The target is the Hpt protein from Nitratidesulfovibrio.

Target sequence: MSQPPLPPVFDIDGVLHRLQGDREFLTLLLDTFLPDFADRLTKMQVALGEGRLADLARLAHSLKGASATIGASRLHQRAAALDQACRDEDMATARLEWLGLLEDADLTREQIGAWLTANRT

Starting minibinder: SKELAREHSAGNAKMIADLREELKGDLSAAKRKAIVTAIKKMKNLQADLEDYLASDEDGSEEYQAQLAAQYNKLRDVYNILMQ

Predicted starting complex, target first:
Amino acid sequence: MSQPPLPPVFDIDGVLHRLQGDREFLTLLLDTFLPDFADRLTKMQVALGEGRLADLARLAHSLKGASATIGASRLHQRAAALDQACRDEDMATARLEWLGLLEDADLTREQIGAWLTANRT
Amino acid sequence: SKELAREHSAGNAKMIADLREELKGDLSAAKRKAIVTAIKKMKNLQADLEDYLASDEDGSEEYQAQLAAQYNKLRDVYNILMQ
């Protein structure tokens, strides 16, 4: 069986259900996540460029957890794959997964940004 | 049944203390607001846990599950805020 279908980029219904419908709180969490996410991507890019796969694995593992919590399900899956590639010391796979992670990060930022615009005020 | 609630009460109290310490640092406005809101929700859970633990009776399975679900969700939020 091939890999399962890609999860949604931003599972808004799932994360709201877990937060008991608290839109205001989700907005605050997303506002905290987005700046930290940008800083994390910068650190991950540097770690990959310098061949520091153990550091990249730790950063990917952290992103995996944060992504799951805020409903960024596709980013979660990509971060898990990057984490695994780093732990396997597979530089070629890590570079490939990093490129995919950047694409999913752009989509994630766009969908979260759209939701924030529609729900902030 | 009450053993889990005691564990959650202790864990929740520790999360509140950790977040209060974070407030002493230099935080963005958004992160500060998120931490303050999380502490408020955790204090409400703390009161419910303490009331449950002080009672002579075990609550319904549904109430016990509700308390545990609230704790688990706040723990997930705490992990984001502490990263």

Every structure and binding effect described here was computed rather than measured.

## Step 1: E57D

With E57D, the binder was predicted to bind just as before, so the starting design remained the reference, the best design so far. Binder Glu57 lay in a loop without lasting target contact, which may be why a shorter acid made little difference. The variant's own placement was uncertain.

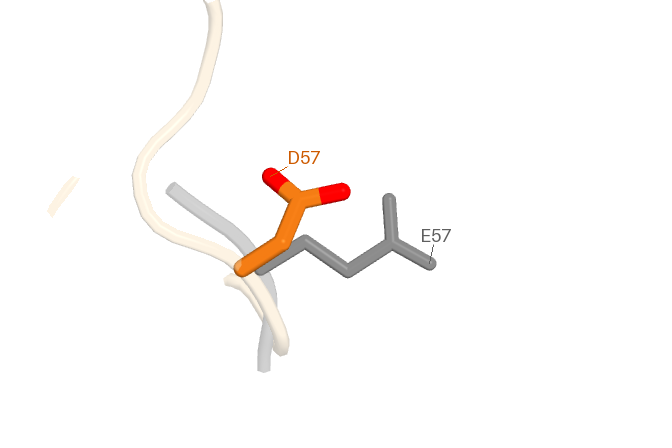
E57D laid onto the reference pose, with the old side chain gray and the new one orange; target residues, blue in close-ups, are too distant to appear. Throughout, dashed lines are the polar contacts of just the one model drawn; a bond that most other predictions lack is treated as absent in the text.

## Step 2: N79K

Relative to the reference, N79K did not appreciably alter the predicted association and was set aside. Neither asparagine nor lysine at this spot in the binder's third helix touched the target consistently, so the added charge had no obvious partner.

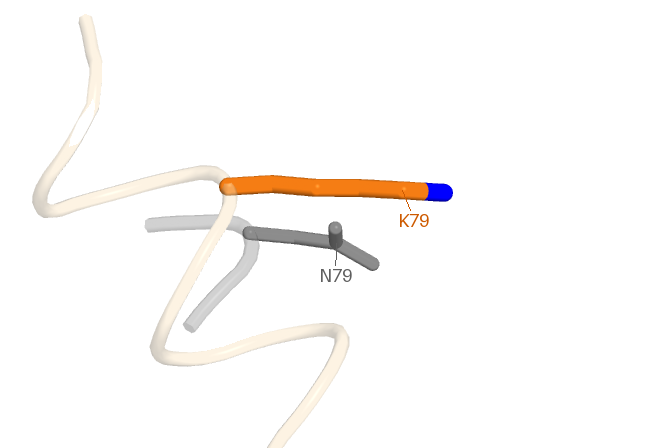
N79K, with no target residue near enough to draw.

## Step 3: A34W

Predicted affinity with A34W stayed level with the reference. Ala34, in the binder's second helix, had rested against target Leu28, whereas tryptophan reached target Leu29, Phe33, Ala66, Thr69 and Ile70. The binder also sat differently, so the large ring may have traded one fit for another of similar quality. Alanine stayed.

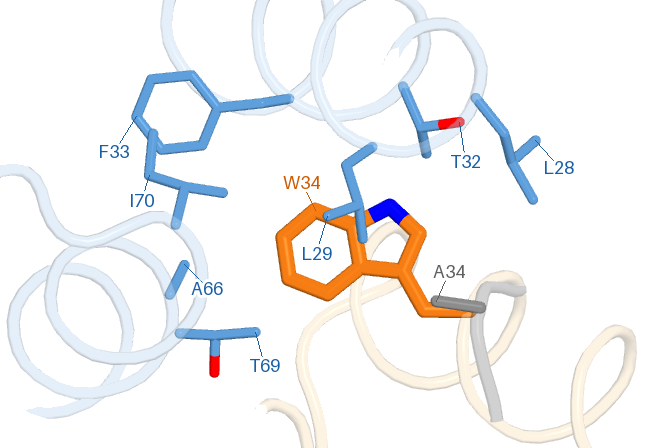
A34W with the old binder laid onto the new pose, showing target Leu28, Leu29, Thr32, Phe33, Ala66, Thr69 and Ile70.

## Step 4: K41N

With K41N, the modeled binder gripped the target about the same, and the mutation was not kept. Lys41, in the binder's second helix, had formed a salt bridge with target Asp22 and leaned on target Phe25. Asparagine lacks that charge and reach, but the variant could not be placed reliably, leaving the tolerance unexplained.

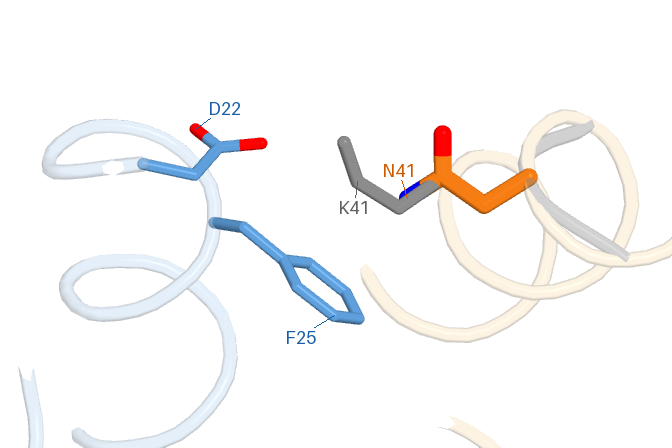
K41N laid onto the reference pose, beside target Asp22 and Phe25.

## Step 5: Q83K

After Q83K, the complex was predicted to form about as readily, so the reference held. The binder's terminal Gln83 had hydrogen-bonded to target Arg40 and Ser62. Lysine would seem a poor neighbor for arginine, though a flexible chain end might let it turn away. Its position remained unresolved.

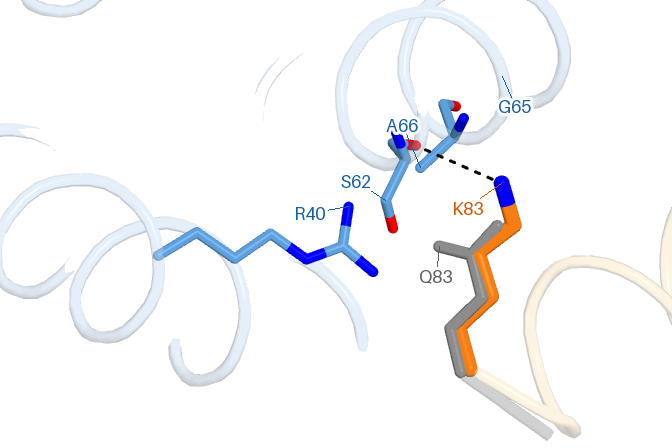
Q83K near target Arg40, Ser62, Gly65 and Ala66.

## Step 6: A34V

When A34V was modeled, the complex was destabilized, and the mutation was dropped. Binder Ala34 had touched target Leu28, while valine gave no dependable arrangement. Size alone is an unlikely cause, since tryptophan was tolerated. Valine branches close to the backbone, which may have suited this helical site poorly.

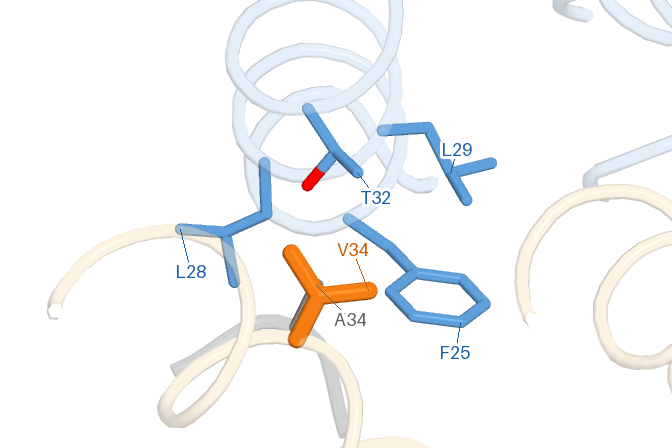
A34V among target Phe25, Leu28, Leu29 and Thr32.

## Step 7: K31I

With K31I, the binder was expected to bind less avidly, so lysine stayed. Lys31, in the binder's second helix, had lain against target Thr32. A flexible, charged side chain may suit that polar neighbor better than isoleucine does, although the new contacts were unclear.

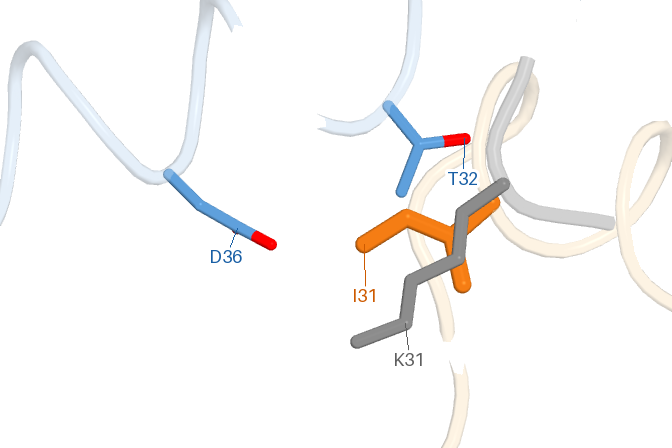
K31I beside target Thr32 and Asp36.

## Step 8: D76H

Compared with the reference, D76H left the computed association essentially unchanged and was not adopted. Asp76, in the binder's third helix, had contacted target Thr69. Histidine replaced the negative charge with a polar ring, but no trustworthy picture of its contacts emerged.

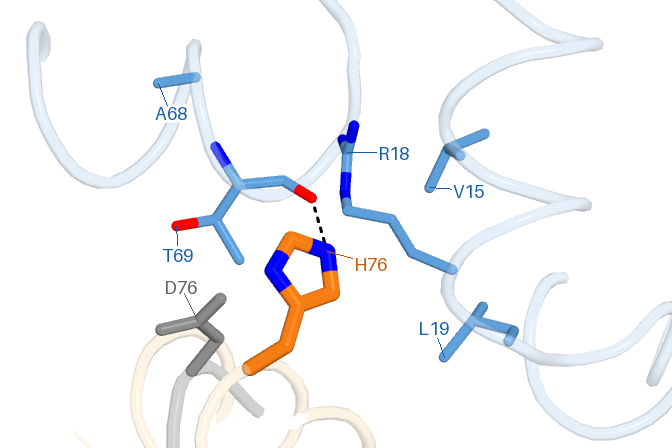
D76H with target Val15, Arg18, Leu19, Ala68 and Thr69.

## Step 9: K33Y

Predicted affinity declined from the reference with K33Y, which was discarded. Lys33, in the binder's second helix, had rested on target Leu28. A rigid aromatic ring may fit there less easily than lysine's pliable chain, but the variant's geometry was too uncertain to tell.

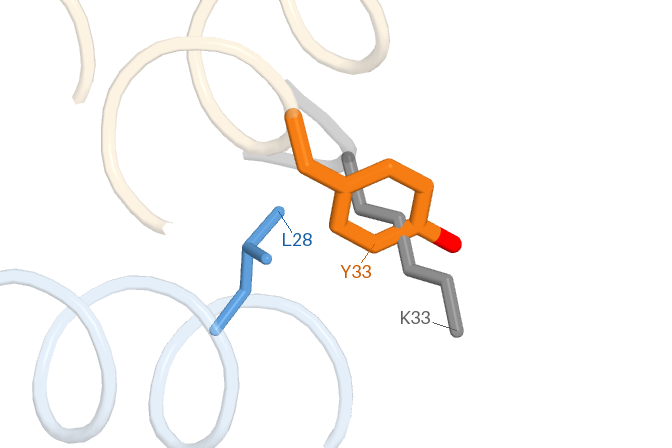
K33Y next to target Leu28.

## Step 10: K41M

With K41M, the binder's predicted grip was about the same, and the reference stood. Methionine cannot reproduce the salt bridge from binder Lys41 to target Asp22. Its long nonpolar chain might compensate against target Phe25, though no reliable structure backed that idea.

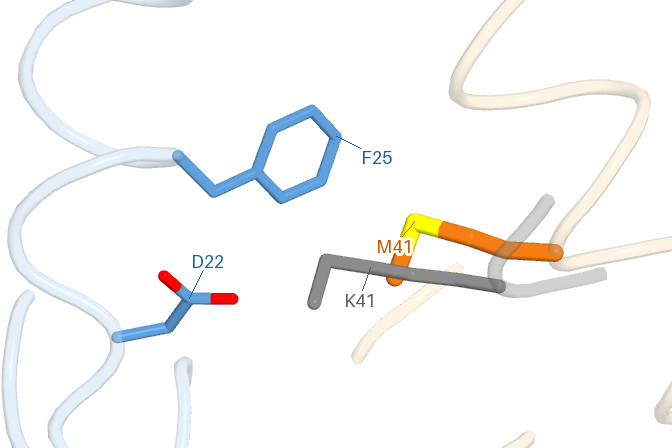
K41M beside target Asp22 and Phe25.

## Step 11: Q83T

Following Q83T, the modeled complex formed about as readily as before. Threonine kept the binder's hydrogen bond to target Arg40 and lost the one to target Ser62, suggesting that the latter contributed little. Glutamine was retained.

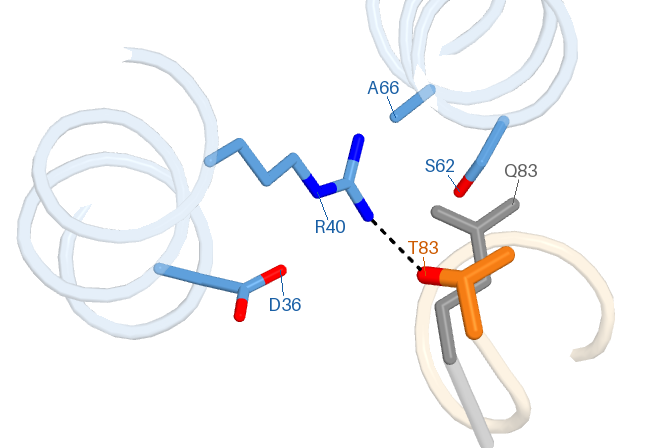
Q83T near target Asp36, Arg40, Ser62 and Ala66.

## Step 12: K41V

Modeling K41V gave a less stable complex, so it went no further. Losing the salt bridge from binder Lys41 to target Asp22 seems insufficient as a reason, because asparagine and methionine also removed the charge. Valine's contacts were undetermined, but its short, branched shape may have strained the helix or met target Phe25 awkwardly.

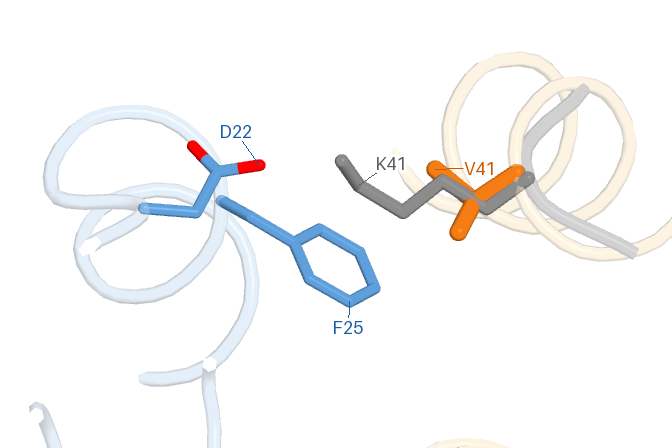
K41V laid onto the reference pose, with target Asp22 and Phe25.

## Step 13: S55A

With S55A, the binder was expected to bind much as before, and serine stayed. Binder Ser55 occupied a loop with no persistent target contact, so its hydroxyl probably offered the interface little. How the variant sat was uncertain.

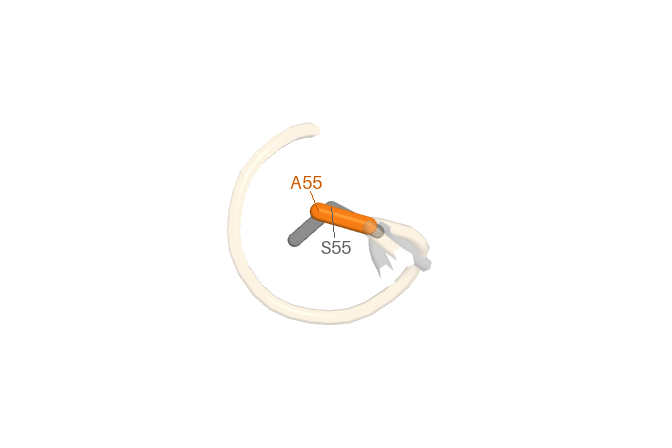
S55A laid onto the reference pose, with no target residue close enough to show.

## Step 14: D76L

Relative to the reference, D76L greatly strengthened the predicted association, and this variant became the new reference. Where binder Asp76 had touched target Thr69, leucine settled against target Arg18 and Leu19. A nonpolar side chain plausibly suits Leu19 and the hydrocarbon stretch of Arg18. Histidine had brought no gain, so simply removing the charge was apparently not enough.

Other contacts shifted too. The backbone of binder Ala69 gained a hydrogen bond to target Gln20, binder Lys73 met target Asp22 in a salt bridge, and binder Ile80 lost contact with target Thr69.

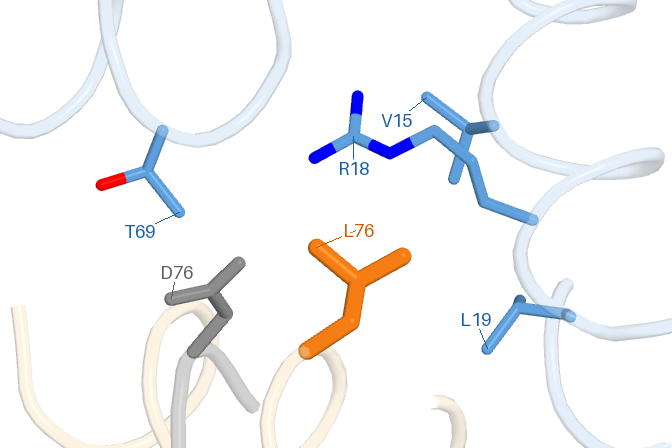
D76L among target Val15, Arg18, Leu19 and Thr69.

## Step 15: V77A

Adding V77A improved predicted affinity far beyond the D76L reference, and both mutations were carried forward. Like valine before it, Ala77 in the binder's third helix touched target Phe25 and Leu29. Nearby, binder Lys73 gained contact with target Phe25 and binder Leu76 with target Thr69, while the hydrogen bond from binder Ala69 to target Gln20 disappeared.

The smaller side chain may have let the helix settle more snugly, and alanine's preference for helices could also have helped.

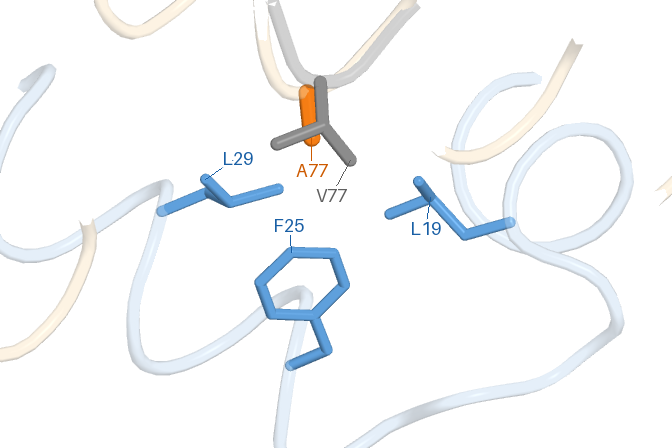
V77A facing target Leu19, Phe25 and Leu29.

## Step 16: L81H

With L81H, the binder was predicted to grip far worse than the reference, so leucine stayed. Leu81, in the binder's third helix, had lain against target Leu29. Histidine kept that contact and added target Thr32, while binder Leu74 reached target Phe25. The likely cost of putting a polar ring against a hydrophobic side chain may have outweighed these additions.

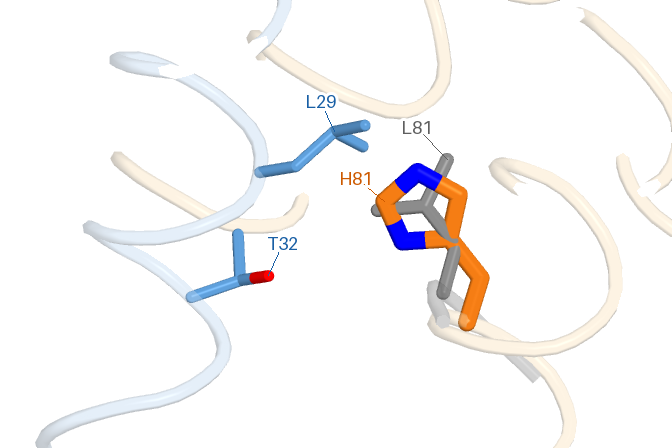
L81H beside target Leu29 and Thr32.

## What this target wants

The best design overall carried D76L and V77A. It ranked far above the start in predicted binding, with a confidently modeled interface.

Final sequence: SKELAREHSAGNAKMIADLREELKGDLSAAKRKAIVTAIKKMKNLQADLEDYLASDEDGSEEYQAQLAAQYNKLRLAYNILMQ

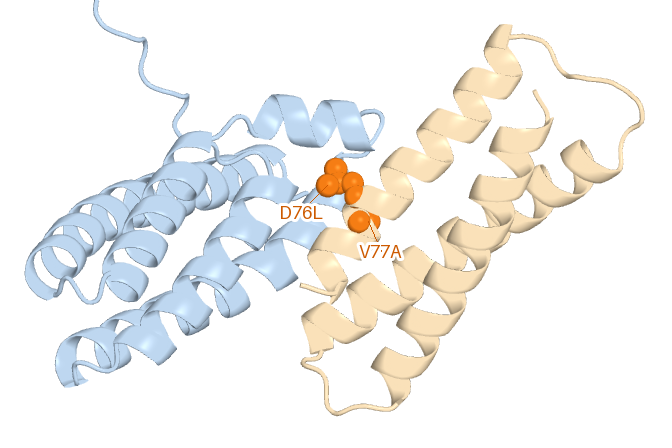
The final complex, with the target pale blue, the binder pale orange and the side chains changed by D76L and V77A as orange spheres.

The predictions favor a binder that covers the target's hydrophobic Leu19, Phe25, Leu28 and Leu29 with two closely fitting helices. On the binder's third helix, that means leucine at 76 against target Arg18, Leu19 and Thr69, a small alanine at 77, and nonpolar Ile80 and Leu81 against target Leu29. On its second helix, Lys33, Ala34, Thr37 and Ala38 together cover target Leu28 and Phe25.

Lysines supply the surrounding salt bridges, from binder Lys31 to target Asp36 and from binder Lys41 and Lys73 to target Asp22. In the starting design, the charge at 41 appeared dispensable and position 83 tolerated other polar residues. Binder positions 37, 38, 73 and 80 were never varied, so their roles rest on modeled contacts alone.

The predictions disfavor valine at binder positions 34, 41 and 77, isoleucine at 31, tyrosine at 33 and especially histidine at 81. They favor side chains whose shape and polarity match the target surface over ones that merely touch more of it.